Client: The target is a bacterial DUF503 domain-containing protein.

Target sequence: MVIGALRIELYIDGNRSLKGKRQMLRSVIQRVKSRFGNVSISEVDSQDLWQRATIGVSFVSNDAPYVNSVLDQVSGFIESMGIVQIVSRDLEIIHF

Starting antibody Fv: VH: QVQLVQSGAEVKKPGASVKVSCKAFGYTFTSYRIHWVRQAPGQGLEWVGWIDPNSGRTNYAQKFQGRVTMTRDTSISTAYMELSRLRSDDTAVYYCARNEDKFNIFDIWGQGTMVTVSS VL: DIQMTQSPSSVSASVGDRVTIACRASESISMARNWYQQRPGKAPQLLIYAAKFLHSGVPSRFSGSGSGTDFTLTINSLQPEDFATYYCQQTFNRSWTFGGGTKLEIK

Consultant: Every structure and binding effect discussed here is computed, not measured.

Client: Numbering sequentially along the heavy chain (HC) and light chain (LC), will HC aspartate 101 to arginine let the binder engage the target more strongly?

Consultant: Yes, more strongly, by prediction. In CDR-H3, Asp101 only grazes target Arg7 and Ser88. Arginine forms a salt bridge with target Asp90, and HC Arg33 gains one with target Glu92. Positive charge probably suits this acidic stretch of strand. This variant becomes the parent, the basis for comparison.

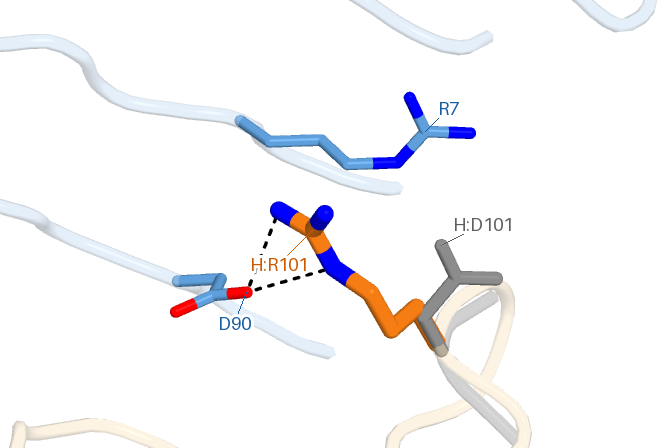
HC aspartate 101 to arginine beside target Arg7 and Asp90, with the old side chain gray, the new orange and target residues blue. The close-ups each come from a single predicted structure, whose polar contacts are dashed; the discussion ignores those that don't recur across predictions.

Client: Is the LC phenylalanine 92 to tyrosine variant going to bind worse?

Consultant: No, it is predicted to bind about equally. Either CDR-L3 residue rests against target Ile86 and Arg89 and hydrogen-bonds to Arg89 through its backbone. The added hydroxyl reaches Glu79 on a target helix without evident benefit. The parent stays.

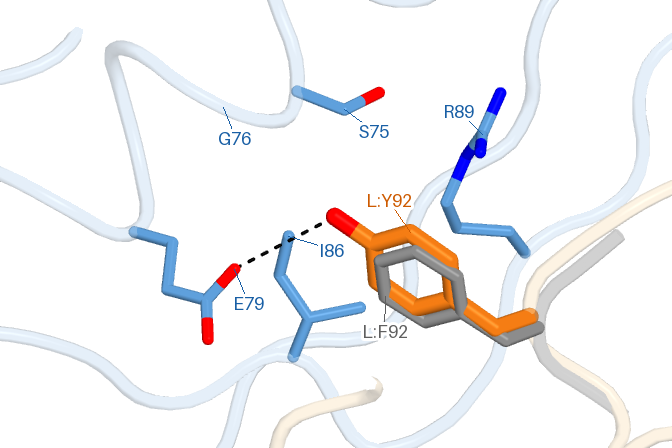
LC phenylalanine 92 to tyrosine, with target Glu79, Ile86 and Arg89.

Client: Does HC arginine 101 to tyrosine, with LC arginine 94 to methionine, disrupt association with the target?

Consultant: Yes, predicted association is disrupted. In the parent, HC Arg101 pairs with target Asp90, and LC Arg94 lies against target Leu91. The variant cannot be placed reliably. Losing the salt bridge plausibly hurts, but either substitution could be responsible, and neither is kept.

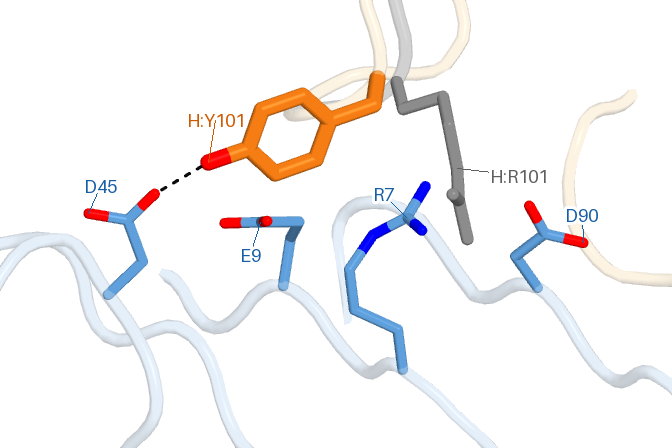
HC arginine 101 to tyrosine, with target Arg7, Glu9, Asp45 and Asp90.

Client: Will LC phenylalanine 92 to tyrosine plus LC asparagine 93 to phenylalanine strengthen engagement?

Consultant: Yes, modelled engagement is stronger, and both enter the parent. Tyr92 preserves the contacts with target Ile86 and Arg89. Asn93 brushes that arginine, while Phe93 has no lasting target contact. Elsewhere, HC Arg101 gains a salt bridge to target Glu92, though LC Met31 and Thr91 lose contacts. Since tyrosine alone is neutral, Phe93 seems to make the difference, but its own contacts don't explain how.

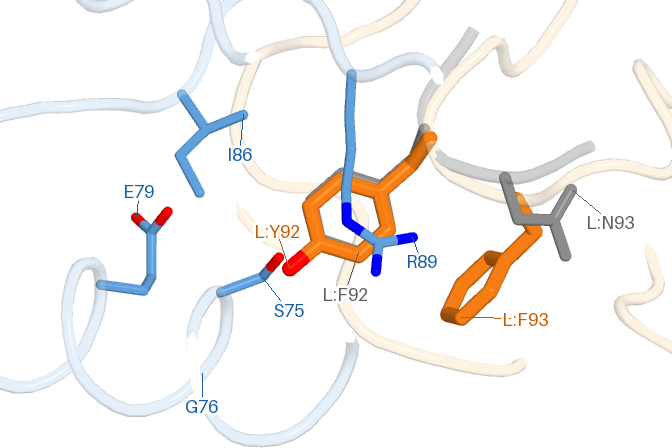
LC phenylalanine 92 to tyrosine and asparagine 93 to phenylalanine, with target Glu79, Ile86 and Arg89.

Client: Is the LC alanine 32 to valine variant going to bind worse?

Consultant: Yes, far worse in the prediction, so the parent stands. This CDR-L1 alanine lightly touches target Ile86, Val87 and Ser88. The variant has no dependable binding arrangement. Perhaps a branched side chain doesn't fit among its present neighbours.

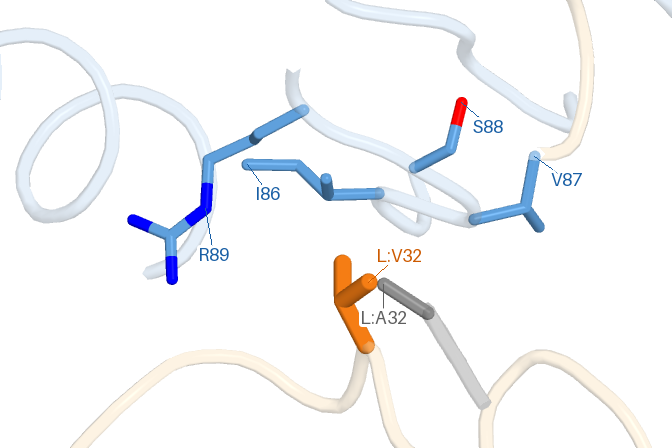
LC alanine 32 to valine, with target Ile86, Val87 and Ser88.

Client: Does LC serine 30 to threonine, with LC tyrosine 92 to leucine, disrupt association?

Consultant: Yes, computed association is severely disrupted, and both are dropped. Ser30 hydrogen-bonds to target Glu79 and the Ile86 backbone, while Tyr92 covers target Ile86 and Arg89. The variant's placement is uncertain. Crowding by threonine's methyl group or loss of the flat ring could each contribute.

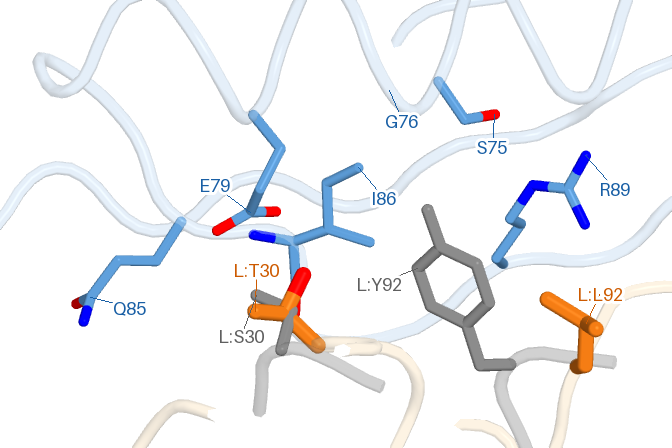
LC serine 30 to threonine and tyrosine 92 to leucine, overlaid on the parent's pose, with target Glu79, Ile86 and Arg89.

Client: Will HC lysine 102 to serine and LC methionine 31 to glutamine let the binder engage more strongly?

Consultant: No, about as strongly, as modelled. Ser102 gives up lysine's packing against target Glu9 and its hydrogen bonds to target Ser46 and Ser88. Gln31, like methionine, lies along target Gln85 and Val87 and bonds backbone to backbone with Ile86. Neither original side chain appears essential, but the parent is unchanged.

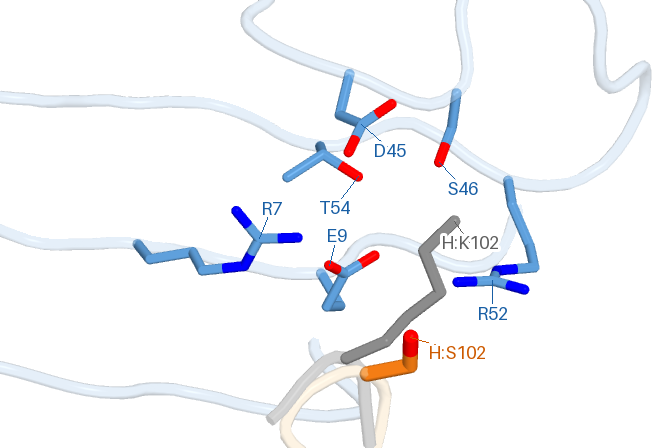
HC lysine 102 to serine, with target Glu9, Ser46 and Arg52.

Client: Is the variant with LC serine 30 to glycine and LC tyrosine 92 to phenylalanine going to bind worse?

Consultant: Yes, it is expected to bind worse, so it is set aside. Gly30 reaches target Glu79 through its backbone but loses serine's packing and hydrogen bond with target Ile86. Phe92 retains tyrosine's contacts and also meets target Ser75. Because those rings perform alike earlier, glycine is the likelier cause, though it isn't isolated.

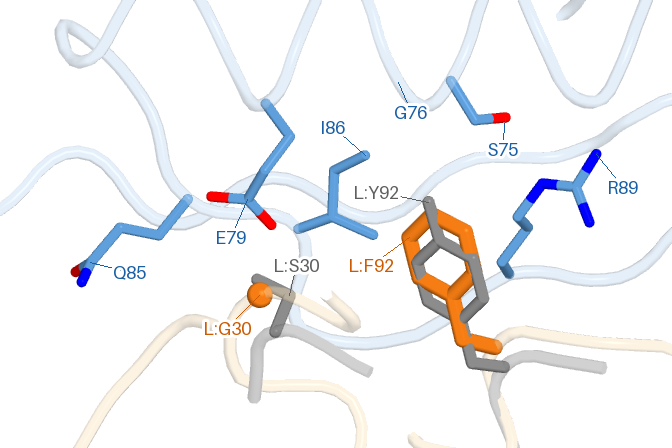
LC serine 30 to glycine and tyrosine 92 to phenylalanine, with target Ser75, Glu79, Ile86 and Arg89.

Client: Does HC phenylalanine 103 to valine, with LC tyrosine 92 to threonine, disrupt association?

Consultant: Yes, the predicted disruption is large, and neither is retained. HC Phe103 leans on target Arg52 and Val87, and LC Tyr92 on target Ile86 and Arg89. No trustworthy pose emerges for the variant. Short, branched side chains may fill these spaces poorly, though their effects can't be separated.

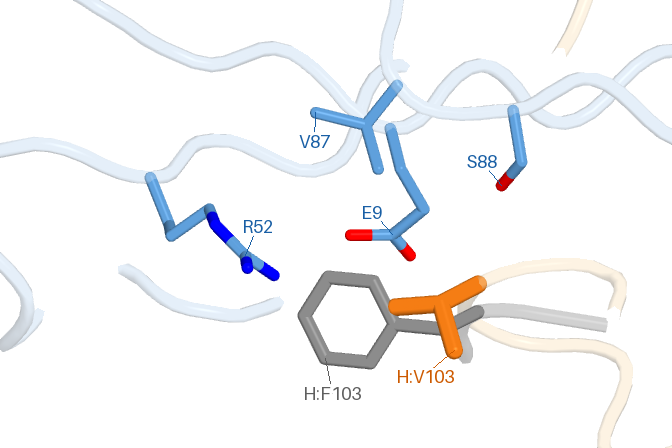
HC phenylalanine 103 to valine, with target Arg52 and Val87.

Client: Will HC phenylalanine 103 to asparagine make engagement stronger?

Consultant: No, computed engagement is about as strong. Asparagine trades the ring's packing for a hydrogen bond to target Arg52. Elsewhere, LC Thr91 regains a backbone bond with target Arg89, while LC Ser30 loses its bond to target Glu79. Polar contacts can apparently compensate for this ring. The parent keeps phenylalanine.

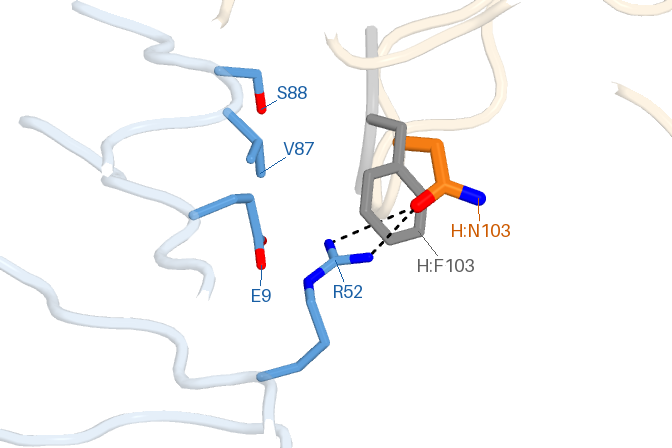
HC phenylalanine 103 to asparagine, with target Arg52 and Val87.

Client: Is the variant with LC alanine 32 to valine and LC arginine 33 to leucine going to bind worse?

Consultant: No, it is predicted to bind far better, and it becomes the parent. Val32 packs against target Ile86, Val87 and Ser88, which alanine only skims. HC Arg101 and Lys102 gain backbone hydrogen bonds to target Arg7, and HC Asn104 bonds to target Asp90. Neither residue at LC 33 steadily contacts the target, yet valine without leucine is strongly unfavorable. Position 33 usually points into the antibody's core, so leucine may settle the loop and position valine. Leucine might also help by itself.

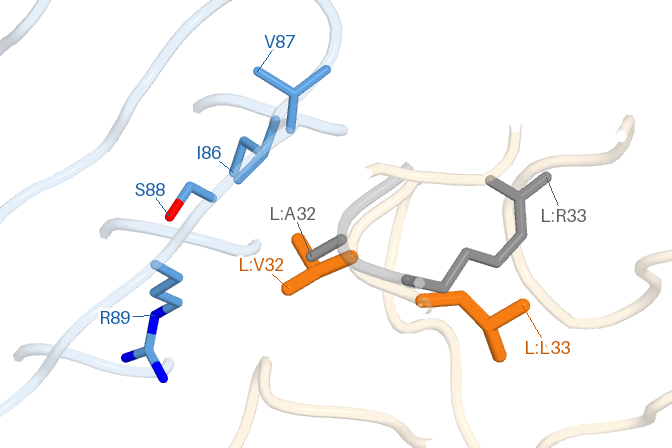
LC alanine 32 to valine and arginine 33 to leucine, with target Ile86, Val87 and Ser88.

Client: Does LC lysine 52 to isoleucine, with LC phenylalanine 93 to serine, disrupt association?

Consultant: No, modelled association is essentially unaffected. Lys52, in CDR-L2, has a glancing contact with target Tyr11 that isoleucine lacks. Phe93 now grazes target Asp72 and Arg89, and serine only the latter. Both positions look peripheral, and Phe93 seems dispensable in this setting. The parent stays.

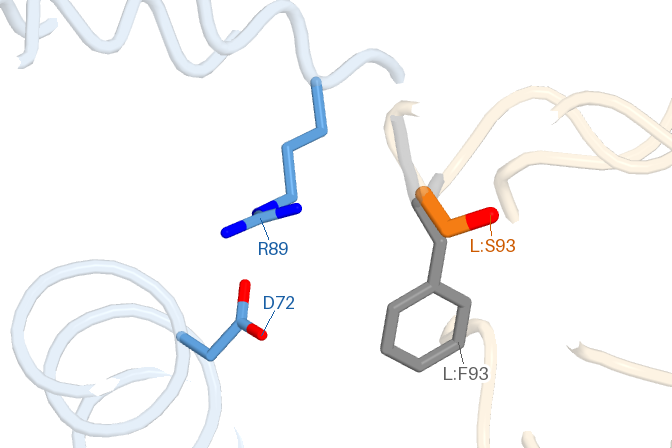
LC phenylalanine 93 to serine, with target Asp72 and Arg89.

Client: Will LC serine 30 to leucine let the binder engage more strongly?

Consultant: No, far less strongly, by prediction, so serine remains. Leucine still touches target Glu79 and Ile86 but lacks the hydroxyl that bonds to the Ile86 backbone. LC Met31 and Val32 also lose their hold on that isoleucine, and LC Ser28 its bond to target Glu79. The extra bulk probably displaces CDR-L1.

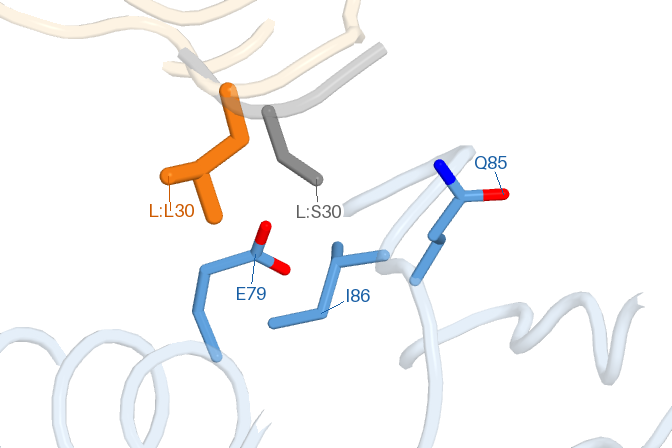
LC serine 30 to leucine, with target Glu79, Gln85 and Ile86.

Client: Is the HC asparagine 104 to lysine variant going to bind worse?

Consultant: Yes, predicted binding is worse, and asparagine stays. Asn104 hydrogen-bonds to target Asp90 and the Arg89 backbone. Lysine keeps the latter bond and forms a salt bridge with Asp90, but HC Arg33 loses its own bridge there, and HC Trp50 loses contact with target Glu92. The added charge seems to compete for an occupied partner.

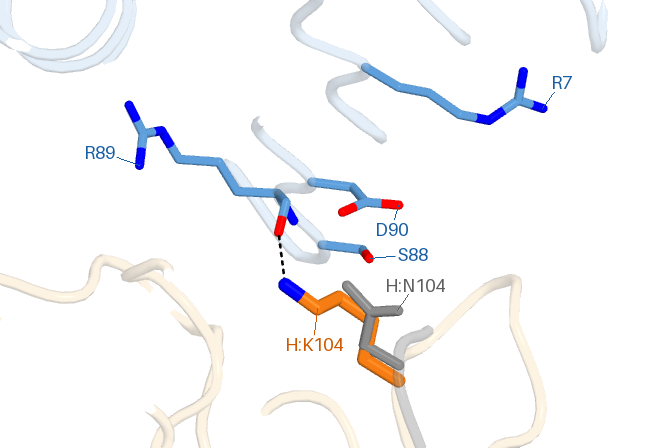
HC asparagine 104 to lysine, with target Arg89 and Asp90.

Client: Does HC lysine 102 to proline, with LC lysine 52 to isoleucine, disrupt association?

Consultant: No, association is expected to stay about the same. Pro102 replaces a salt bridge to target Glu9 with packing, keeps the backbone bond to target Ser88 and loses that to Arg7. It also removes a positive charge near target Arg52, perhaps offsetting the losses. LC Ile52 again makes no steady contact. Neither is carried forward.

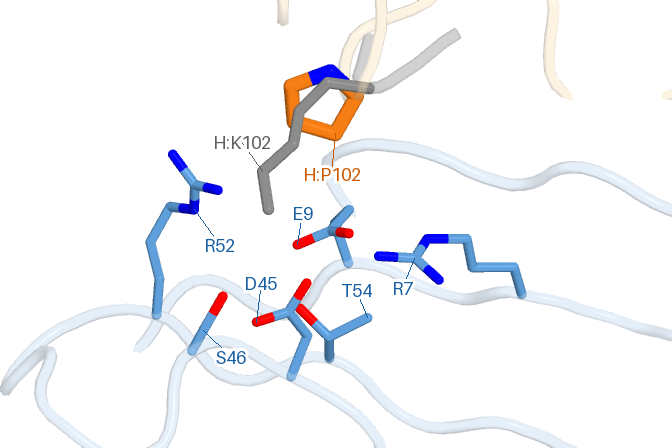
HC lysine 102 to proline, with target Arg7, Glu9 and Arg52.

Client: Which design ranks best overall?

Consultant: The one carrying HC Arg101 with LC Val32, Leu33, Tyr92 and Phe93. It is predicted to bind far better than the start, with a confidently modelled interface.

Its sequence: VH: QVQLVQSGAEVKKPGASVKVSCKAFGYTFTSYRIHWVRQAPGQGLEWVGWIDPNSGRTNYAQKFQGRVTMTRDTSISTAYMELSRLRSDDTAVYYCARNERKFNIFDIWGQGTMVTVSS VL: DIQMTQSPSSVSASVGDRVTIACRASESISMVLNWYQQRPGKAPQLLIYAAKFLHSGVPSRFSGSGSGTDFTLTINSLQPEDFATYYCQQTYFRSWTFGGGTKLEIK

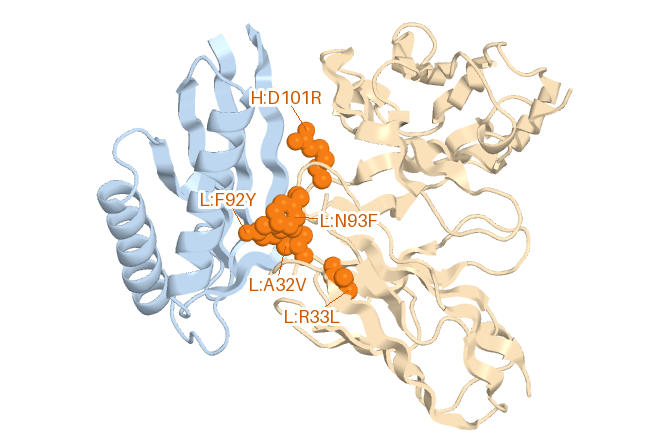
The whole final complex, with the target pale blue, the binder pale orange and side chains differing from the start as orange spheres.

Client: What does this target want from a binder?

Consultant: The predictions favor a close fit along the target strand from Gln85 to Ile93. Around target Ile86, that means a small hydrogen-bonding serine at LC 30, backbone pairing at LC 31, and valine at LC 32 together with leucine at LC 33. They also favor an aromatic ring at LC 92, against target Ile86 and Arg89.

For target Asp90 and Glu92, the favored design supplies arginines at HC 33, 57 and 101, though only 101 is varied, beside a neutral asparagine at HC 104. HC 102 and LC 52 are more forgiving, and HC 103 accepts phenylalanine or asparagine.

The predictions argue against bulk at LC 30, valine at LC 32 beside LC Arg33, and lysine at HC 104. Less certainly, since these come from paired substitutions, they discourage glycine or threonine at LC 30 and losing the ring at LC 92.